Mutations in a minibinder against endoribonuclease YbeY

An exposed phenylalanine on a strand marked the binding site on the target, endoribonuclease YbeY from Chelativorans sp. Together with neighbouring strand and helix residues it formed a hydrophobic patch, bordered by an aspartate and a proline-rich loop. All structures and outcomes here were computed, so experiments might show different effects on binding.

Target sequence: MVEGEASSPAFTIDYAVATGDWPAEDVLRGLVERAVTAAAARTDGPLQASLSVLFTDDAEMRALNARFRGKDKPTNVLSFPAPDSMVPPGTPRHFGDIALGYETVSREAKEEGKSFEHHLTHLVVHGFLHLAGHDHETEVEAEEMEQLEREILQSLAIGDPYA

Starting binder, 86 residues: MRRRSRRSSRESRKRRERVFRRFRAWARENGIDADFVEDIFDLFSGGLFNKRLAAWVEALMDAEDDEERDEILEEFEEFIEYLKNQ

Predicted complex (target, then binder):
């Protein structure tokens, strides 16, 4: 009998908590680990890889958004995939990098009536799905990605972010 | 006493900063293009790609000979160009 023991994805997550009034790092680690585990279980990604998450402020997000996306304004989350062909020899597989901006995330949670942690969890899931190759450029892509996000968040006991 | 998760993150940052200081000196002695080195430093200062950048820098400095070094450098330059075109 072939068990499913080899089917669970495992990510080594590197955290950088920079500027912003973020929760304590151990709270962020637990949140990200739950979000990534749930999202990875529902995506066709590597079984083992590293992932980096930067928790920072709007000033840094604005700089990243301007430099890499040509938009001189802050944003809530940015995702940077890591193609397999662009890692140093002998380096473990890297899935990509996610950056999150405190002020925008906090403001959105308040404006939308969501707990900060539920909103942050959704944004981590959203960023992870972008690293996994999902997109929302077309209506079909958006509906597929949103449905996947609902399913992942439901497994975490978090309500539909699109309701 | 106030050295829980905050100290762990600070230790990782200090380690990466030491790697980059060594890299600058090494790069000067090995004739690596100064503009390239400053591009790497600018990206490192942003904080996001530090794990990937440190891995590339370490691989480059650990190369066994000039042929391996030049091959790794070419791949590293392609990675930097990829980041700039996102």
């Amino acid at each position: 009998m072939v068990e499913g023991e080899a089917s669970s994805p495992a990510f080594t997550i590197d955290y950088a908590v920079a500027t912003g009034d973020w929760p304590a790092e151990d709270v962020l680690r637990g949140l990200v680990e739950r979000a990534v585990t749930a999202a990875a279980a529902r995506t066709d990604g590597p079984l083992q890889a590293s992932l980096s998450v930067l928790f920072t402020d709007d000033a840094e997000m604005r700089a990243l958004n301007a430099r890499f996306r040509g938009k001189d304004k802050p944003t809530n989350v940015l995702s940077f995939p890591a193609p397999d062909s662009m890692v140093p020899p002998g380096t473990p597989r890297h899935f990509g990098d996610i950056a999150l901006g405190y002020e925008t995330v906090s403001r959105e949670a308040k404006e939308e009536g969501k707990s900060f942690e539920h909103h942050l969890t959704h944004l981590v899931v959203h960023g992870f799905l972008h690293l996994a190759g999902h997109d929302h450029e077309t209506e079909v892509e958006a509906e597929e990605m949103e449905q996947l996000e609902r399913e992942i968040l439901q497994s975490l006991a978090i309500g539909d972010p699109y309701a | 006493m106030r050295r829980r998760s905050r100290r762990s993150s600070r230790e990782s940052r200090k380690r990466r900063e030491r790697v980059f200081r060594r890299f600058r000196a090494w790069a000067r002695e090995n004739g690596i293009d100064a503009d390239f080195v400053e591009d790497i430093f600018d990206l490192f200062s942003g904080g996001l790609f530090n794990k990937r950048l440190a891995a590339w820098v370490e691989a480059l400095m650990d190369a066994e000979d000039d042929e391996e070094r030049d091959e790794i450098l070419e791949e590293f330059e392609e990675f930097i160009e990829y980041l700039k075109n996102q």

At the start, the binder's loop residues Leu48 and Phe49 lay against that phenylalanine, target Phe80, while binder Arg52 paired with target Asp97. The binder's Trp56, Phe79 and Tyr82 gathered around Met86 in the target's proline-rich loop. Each variant was made from the running best and compared with it.

1. Lys51Glu, in the binder's third helix, left predicted binding essentially unchanged. The lysine had only grazed target Thr12, Asp14, Ser50 and Ser52. The glutamate put a negative charge near Asp14, but any repulsion apparently mattered little at this loosely engaged position. The mutation was not kept.

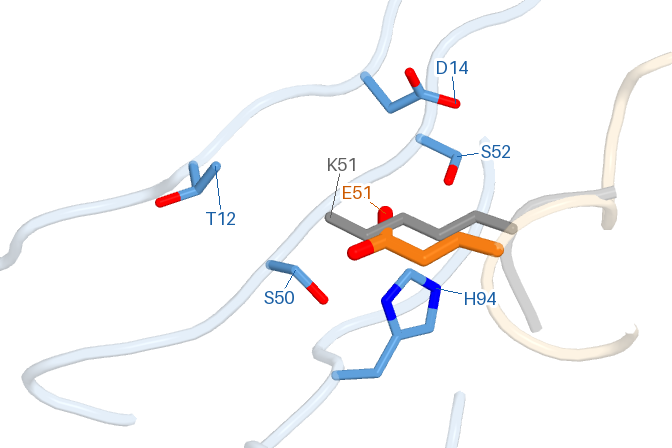
Lys51Glu near target Thr12, Asp14, Ser50 and Ser52, with the old side chain in gray, the new one in orange and target residues in blue. Here and below, any dashes link polar atoms that lie close in one sampled model; the discussion ignores those that don't recur across predictions.

2. Phe49Trp, in the loop after the binder's second helix, was predicted to destabilize the complex and was dropped. The phenylalanine had rested against target Phe68, Phe80 and Asp97. With tryptophan, the binder could not be placed reliably, which suggested that the larger ring did not fit this space.

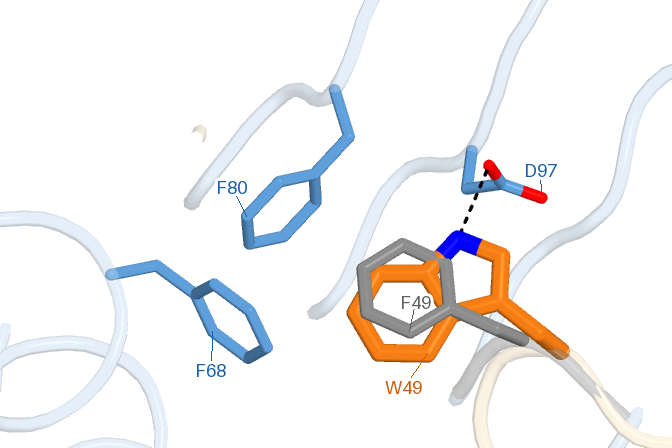
Phe49Trp with target Phe68, Phe80 and Asp97.

3. Trp56Val, in the third helix, lowered predicted affinity and was rejected. The broad indole ring had covered target Met86, Val87 and Pro88. A short, branched valine probably could not span this nonpolar stretch of loop, although the variant's modelled position was too uncertain to show its contacts.

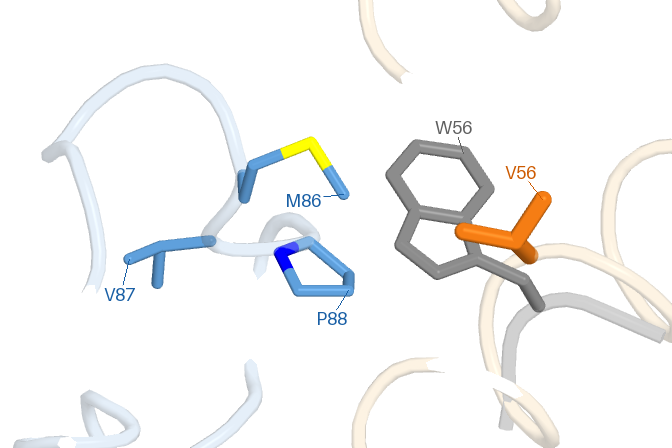
Trp56Val beside target Met86, Val87 and Pro88.

4. Leu83Phe, in the fourth helix, was inferior by the score and was set aside. The leucine had made only glancing contact with target Phe68, and the variant had no dependable bound arrangement. So faint an original contact did not explain the loss.

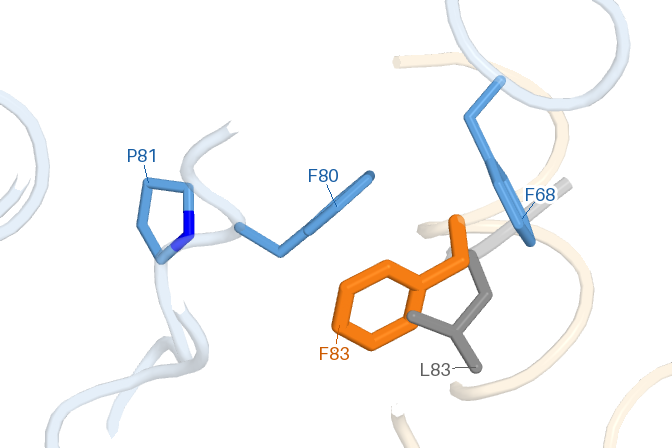
Leu83Phe near target Phe68, Phe80 and Pro81.

5. Tyr82Val, also in the fourth helix, reduced predicted binding, so the starting design remained the running best. The tyrosine had hydrogen-bonded to the backbone of target Pro81 and lain against Pro83 and Met86. The valine variant could not be positioned with confidence, perhaps because a large ring was needed to reach this loop.

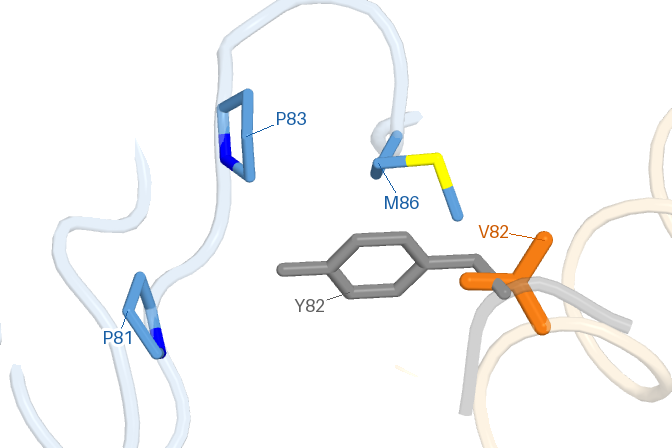
Tyr82Val with target Pro81, Pro83 and Met86.

6. Leu43Phe and Ser45Gly, made together in the second helix, improved the modelled interface, and both were carried forward. Leu43 had contacted target Arg67 and Phe68, whereas the new ring leaned on Arg67. Position 45 had no consistent target contact before or after. Farther away, binder Arg7 gained a backbone hydrogen bond with target Arg29, and binder Ser9 gained one with target Glu25 while settling against Ala16. Binder Leu48 lost touch with target Ala99, as did binder Arg52 with target Ala82. Neither mutation was tried alone, so the gain could not be assigned to either.

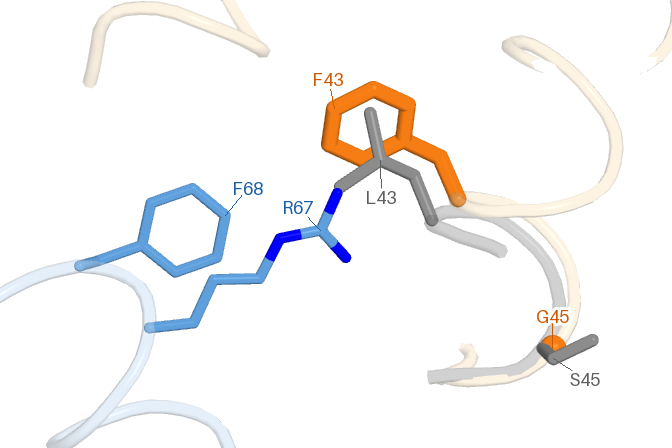
Leu43Phe and Ser45Gly with target Arg67 and Phe68.

7. With Asp42Ala, in the second helix, predicted affinity was lower, and the aspartate stayed. It had only brushed target Arg67, while alanine made no lasting contact. The new contacts of binder Arg7 and Ser9 disappeared, although binder Leu48 regained target Ala99 and binder Lys51 engaged target Asp14 and Ser50. Removing a negative charge near Arg67 may have contributed to the decline.

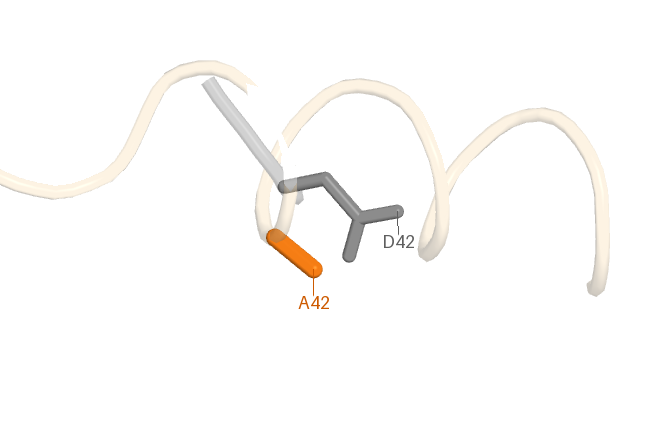
Asp42Ala, with no target residue close enough to be drawn.

8. Leu48Val, in the loop after the second helix, was predicted to stabilize the complex and joined the running best. Leucine had reached target Leu54, Leu64, Phe80 and Asp97. Valine kept only Leu64 and Phe80, and the neighbouring binder Phe49 also drew away from Asp97. The smaller side chain may have fitted the patch more easily, or kept nonpolar atoms from crowding the charged aspartate.

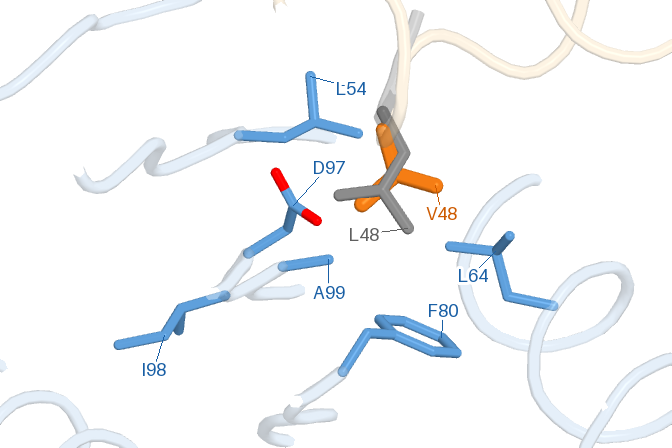
Leu48Val among target Leu54, Leu64, Phe80, Asp97 and Ala99.

9. Tyr82Trp, in the fourth helix, was about level by the score and was not adopted. In the running best, tyrosine lay against target Pro83 and Met86, without its earlier hydrogen bond. Tryptophan preserved those contacts and added Pro81. Taken with the valine result, this suggested that aromatic surface mattered more here than the hydroxyl group.

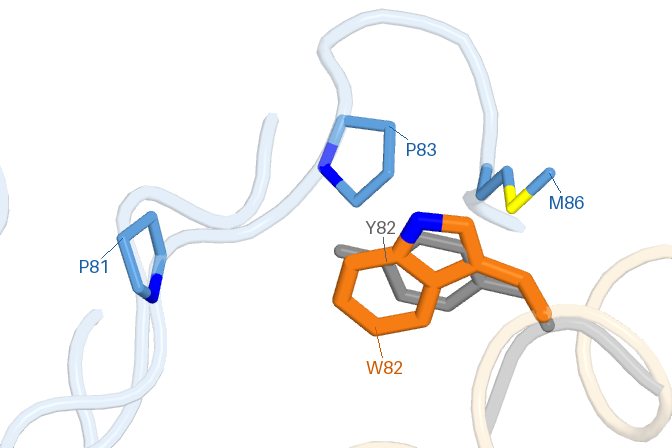
Tyr82Trp beside target Pro81, Pro83 and Met86.

10. Arg6Glu, in the binder's N-terminal loop, made no appreciable difference to predicted binding, and arginine was retained. It had sat close to the similarly charged target Arg29. Glutamate removed that pairing of positive charges but scarcely reached Arg29, which may be why the reversal brought no benefit.

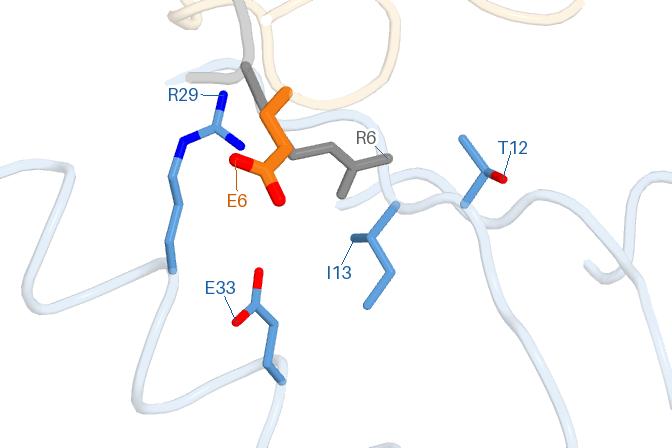
Arg6Glu near target Thr12, Ile13, Arg29 and Glu33.

11. Asp42Tyr, in the second helix, caused the modelled interface to deteriorate and was discarded. By this stage the aspartate formed a salt bridge with target Arg67. Tyrosine lay along the same arginine and hydrogen-bonded to it, but carried no charge. Since alanine had also fared worse, the negative charge seemed to be the useful feature.

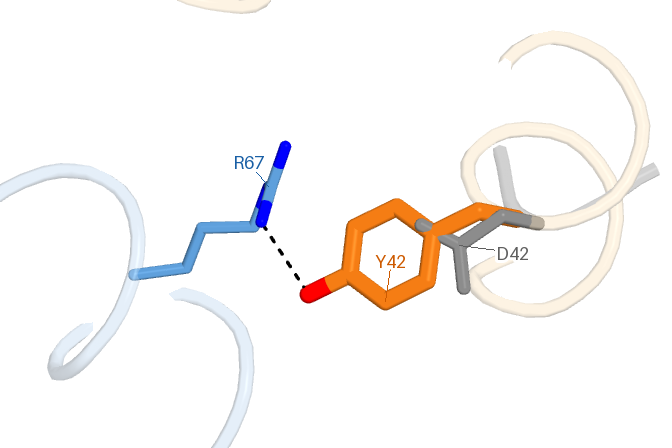
Asp42Tyr with target Arg67.

12. Glu78Trp, in the fourth helix, sharply reduced predicted binding and was not kept. The glutamate had just skimmed target Met86, and the variant yielded no trustworthy placement on the target. A bulky ring might have disturbed the packing around Met86, but the contacts did not account for so large a loss.

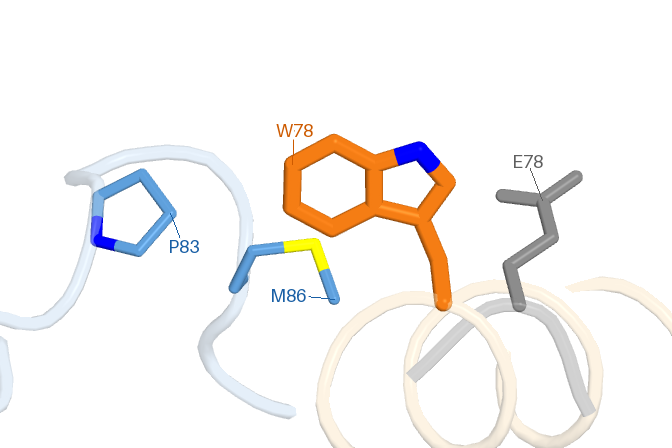
Glu78Trp near target Pro83 and Met86.

13. Gly46Leu, in the second helix, gave much higher predicted affinity and became part of the running best. Glycine, lacking a side chain, had hardly met target Leu54 and Glu60. Leucine settled against Leu64 and Phe68 on the target's helix. It probably filled a vacant hydrophobic space, and its greater preference for helices may also have steadied the binder.

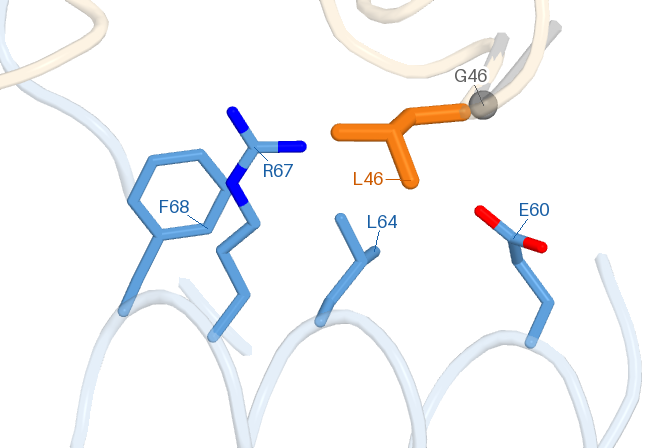
Gly46Leu with target Glu60, Leu64, Arg67 and Phe68.

14. Arg52Pro, in the third helix, was predicted to destabilize the complex and was rejected. Proline kept the contact with target His94 but lost the salt bridge to Asp97. Elsewhere, binder Asp42 lost its bridge to target Arg67, and binder Leu46 left target Leu64. New contacts from binder Val48 and Phe49 to target Asp97, and from binder Lys51 to target Asp14, did not compensate. Both the missing charge and proline's tendency to distort helices were plausible causes.

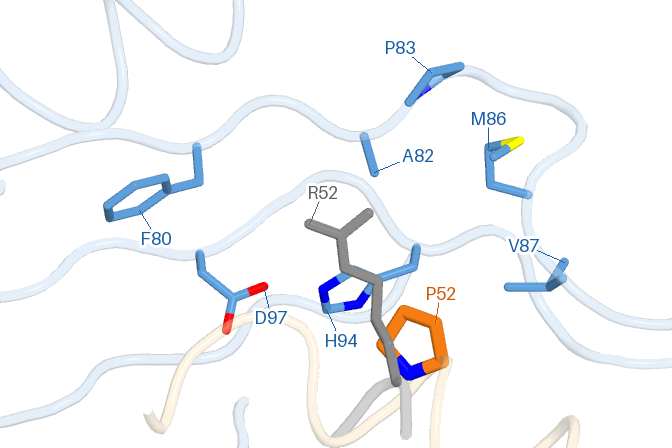
Arg52Pro among target Phe80, Ala82, His94 and Asp97.

15. With Ser12Leu, in the first helix, predicted binding was about the same, and the running best stood. Serine had no persistent target contact, and leucine only grazed target Asp14 and Tyr15, probably burying too little surface to help.

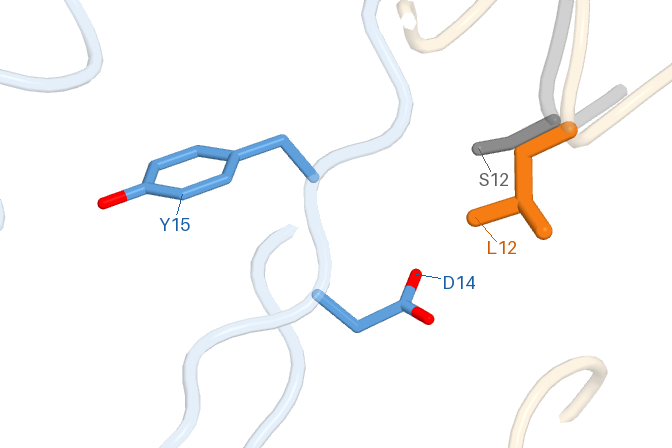
Ser12Leu near target Asp14 and Tyr15.

The best design overall carried Leu43Phe, Ser45Gly, Gly46Leu and Leu48Val. It was far superior to the start by the score, and its interface was predicted with confidence.

Final sequence: MRRRSRRSSRESRKRRERVFRRFRAWARENGIDADFVEDIFDFFGLGVFNKRLAAWVEALMDAEDDEERDEILEEFEEFIEYLKNQ

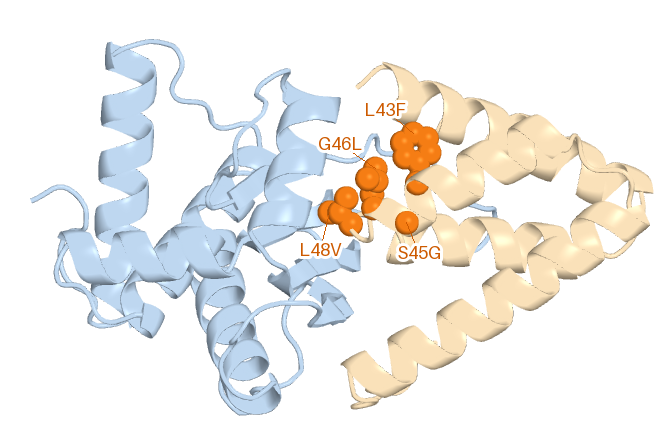
The whole final complex, with the target in pale blue, the binder in pale orange and the side chains that differ from the start as orange spheres.

The predictions favored a binder that covered the target's Leu64, Phe68 and Phe80 with hydrophobic side chains of the proper size: leucine at binder position 46, the smaller valine at 48 and phenylalanine at 49. Phe43 and Gly45 were supported only as a pair. Along the target's loop from Pro83 to Pro88, the predictions favored large aromatics, with tryptophan at binder position 56 and tyrosine or tryptophan at 82. They also favored complementary charges, with binder Asp42 facing target Arg67 and binder Arg52 facing target Asp97.

The mutations tried at binder positions 6, 12 and 51 made little predicted difference. The changes to avoid were added aromatic bulk at 49, 83 and especially 78, a small side chain at 56 or 82, loss of the negative charge at 42, and proline in place of the arginine at 52.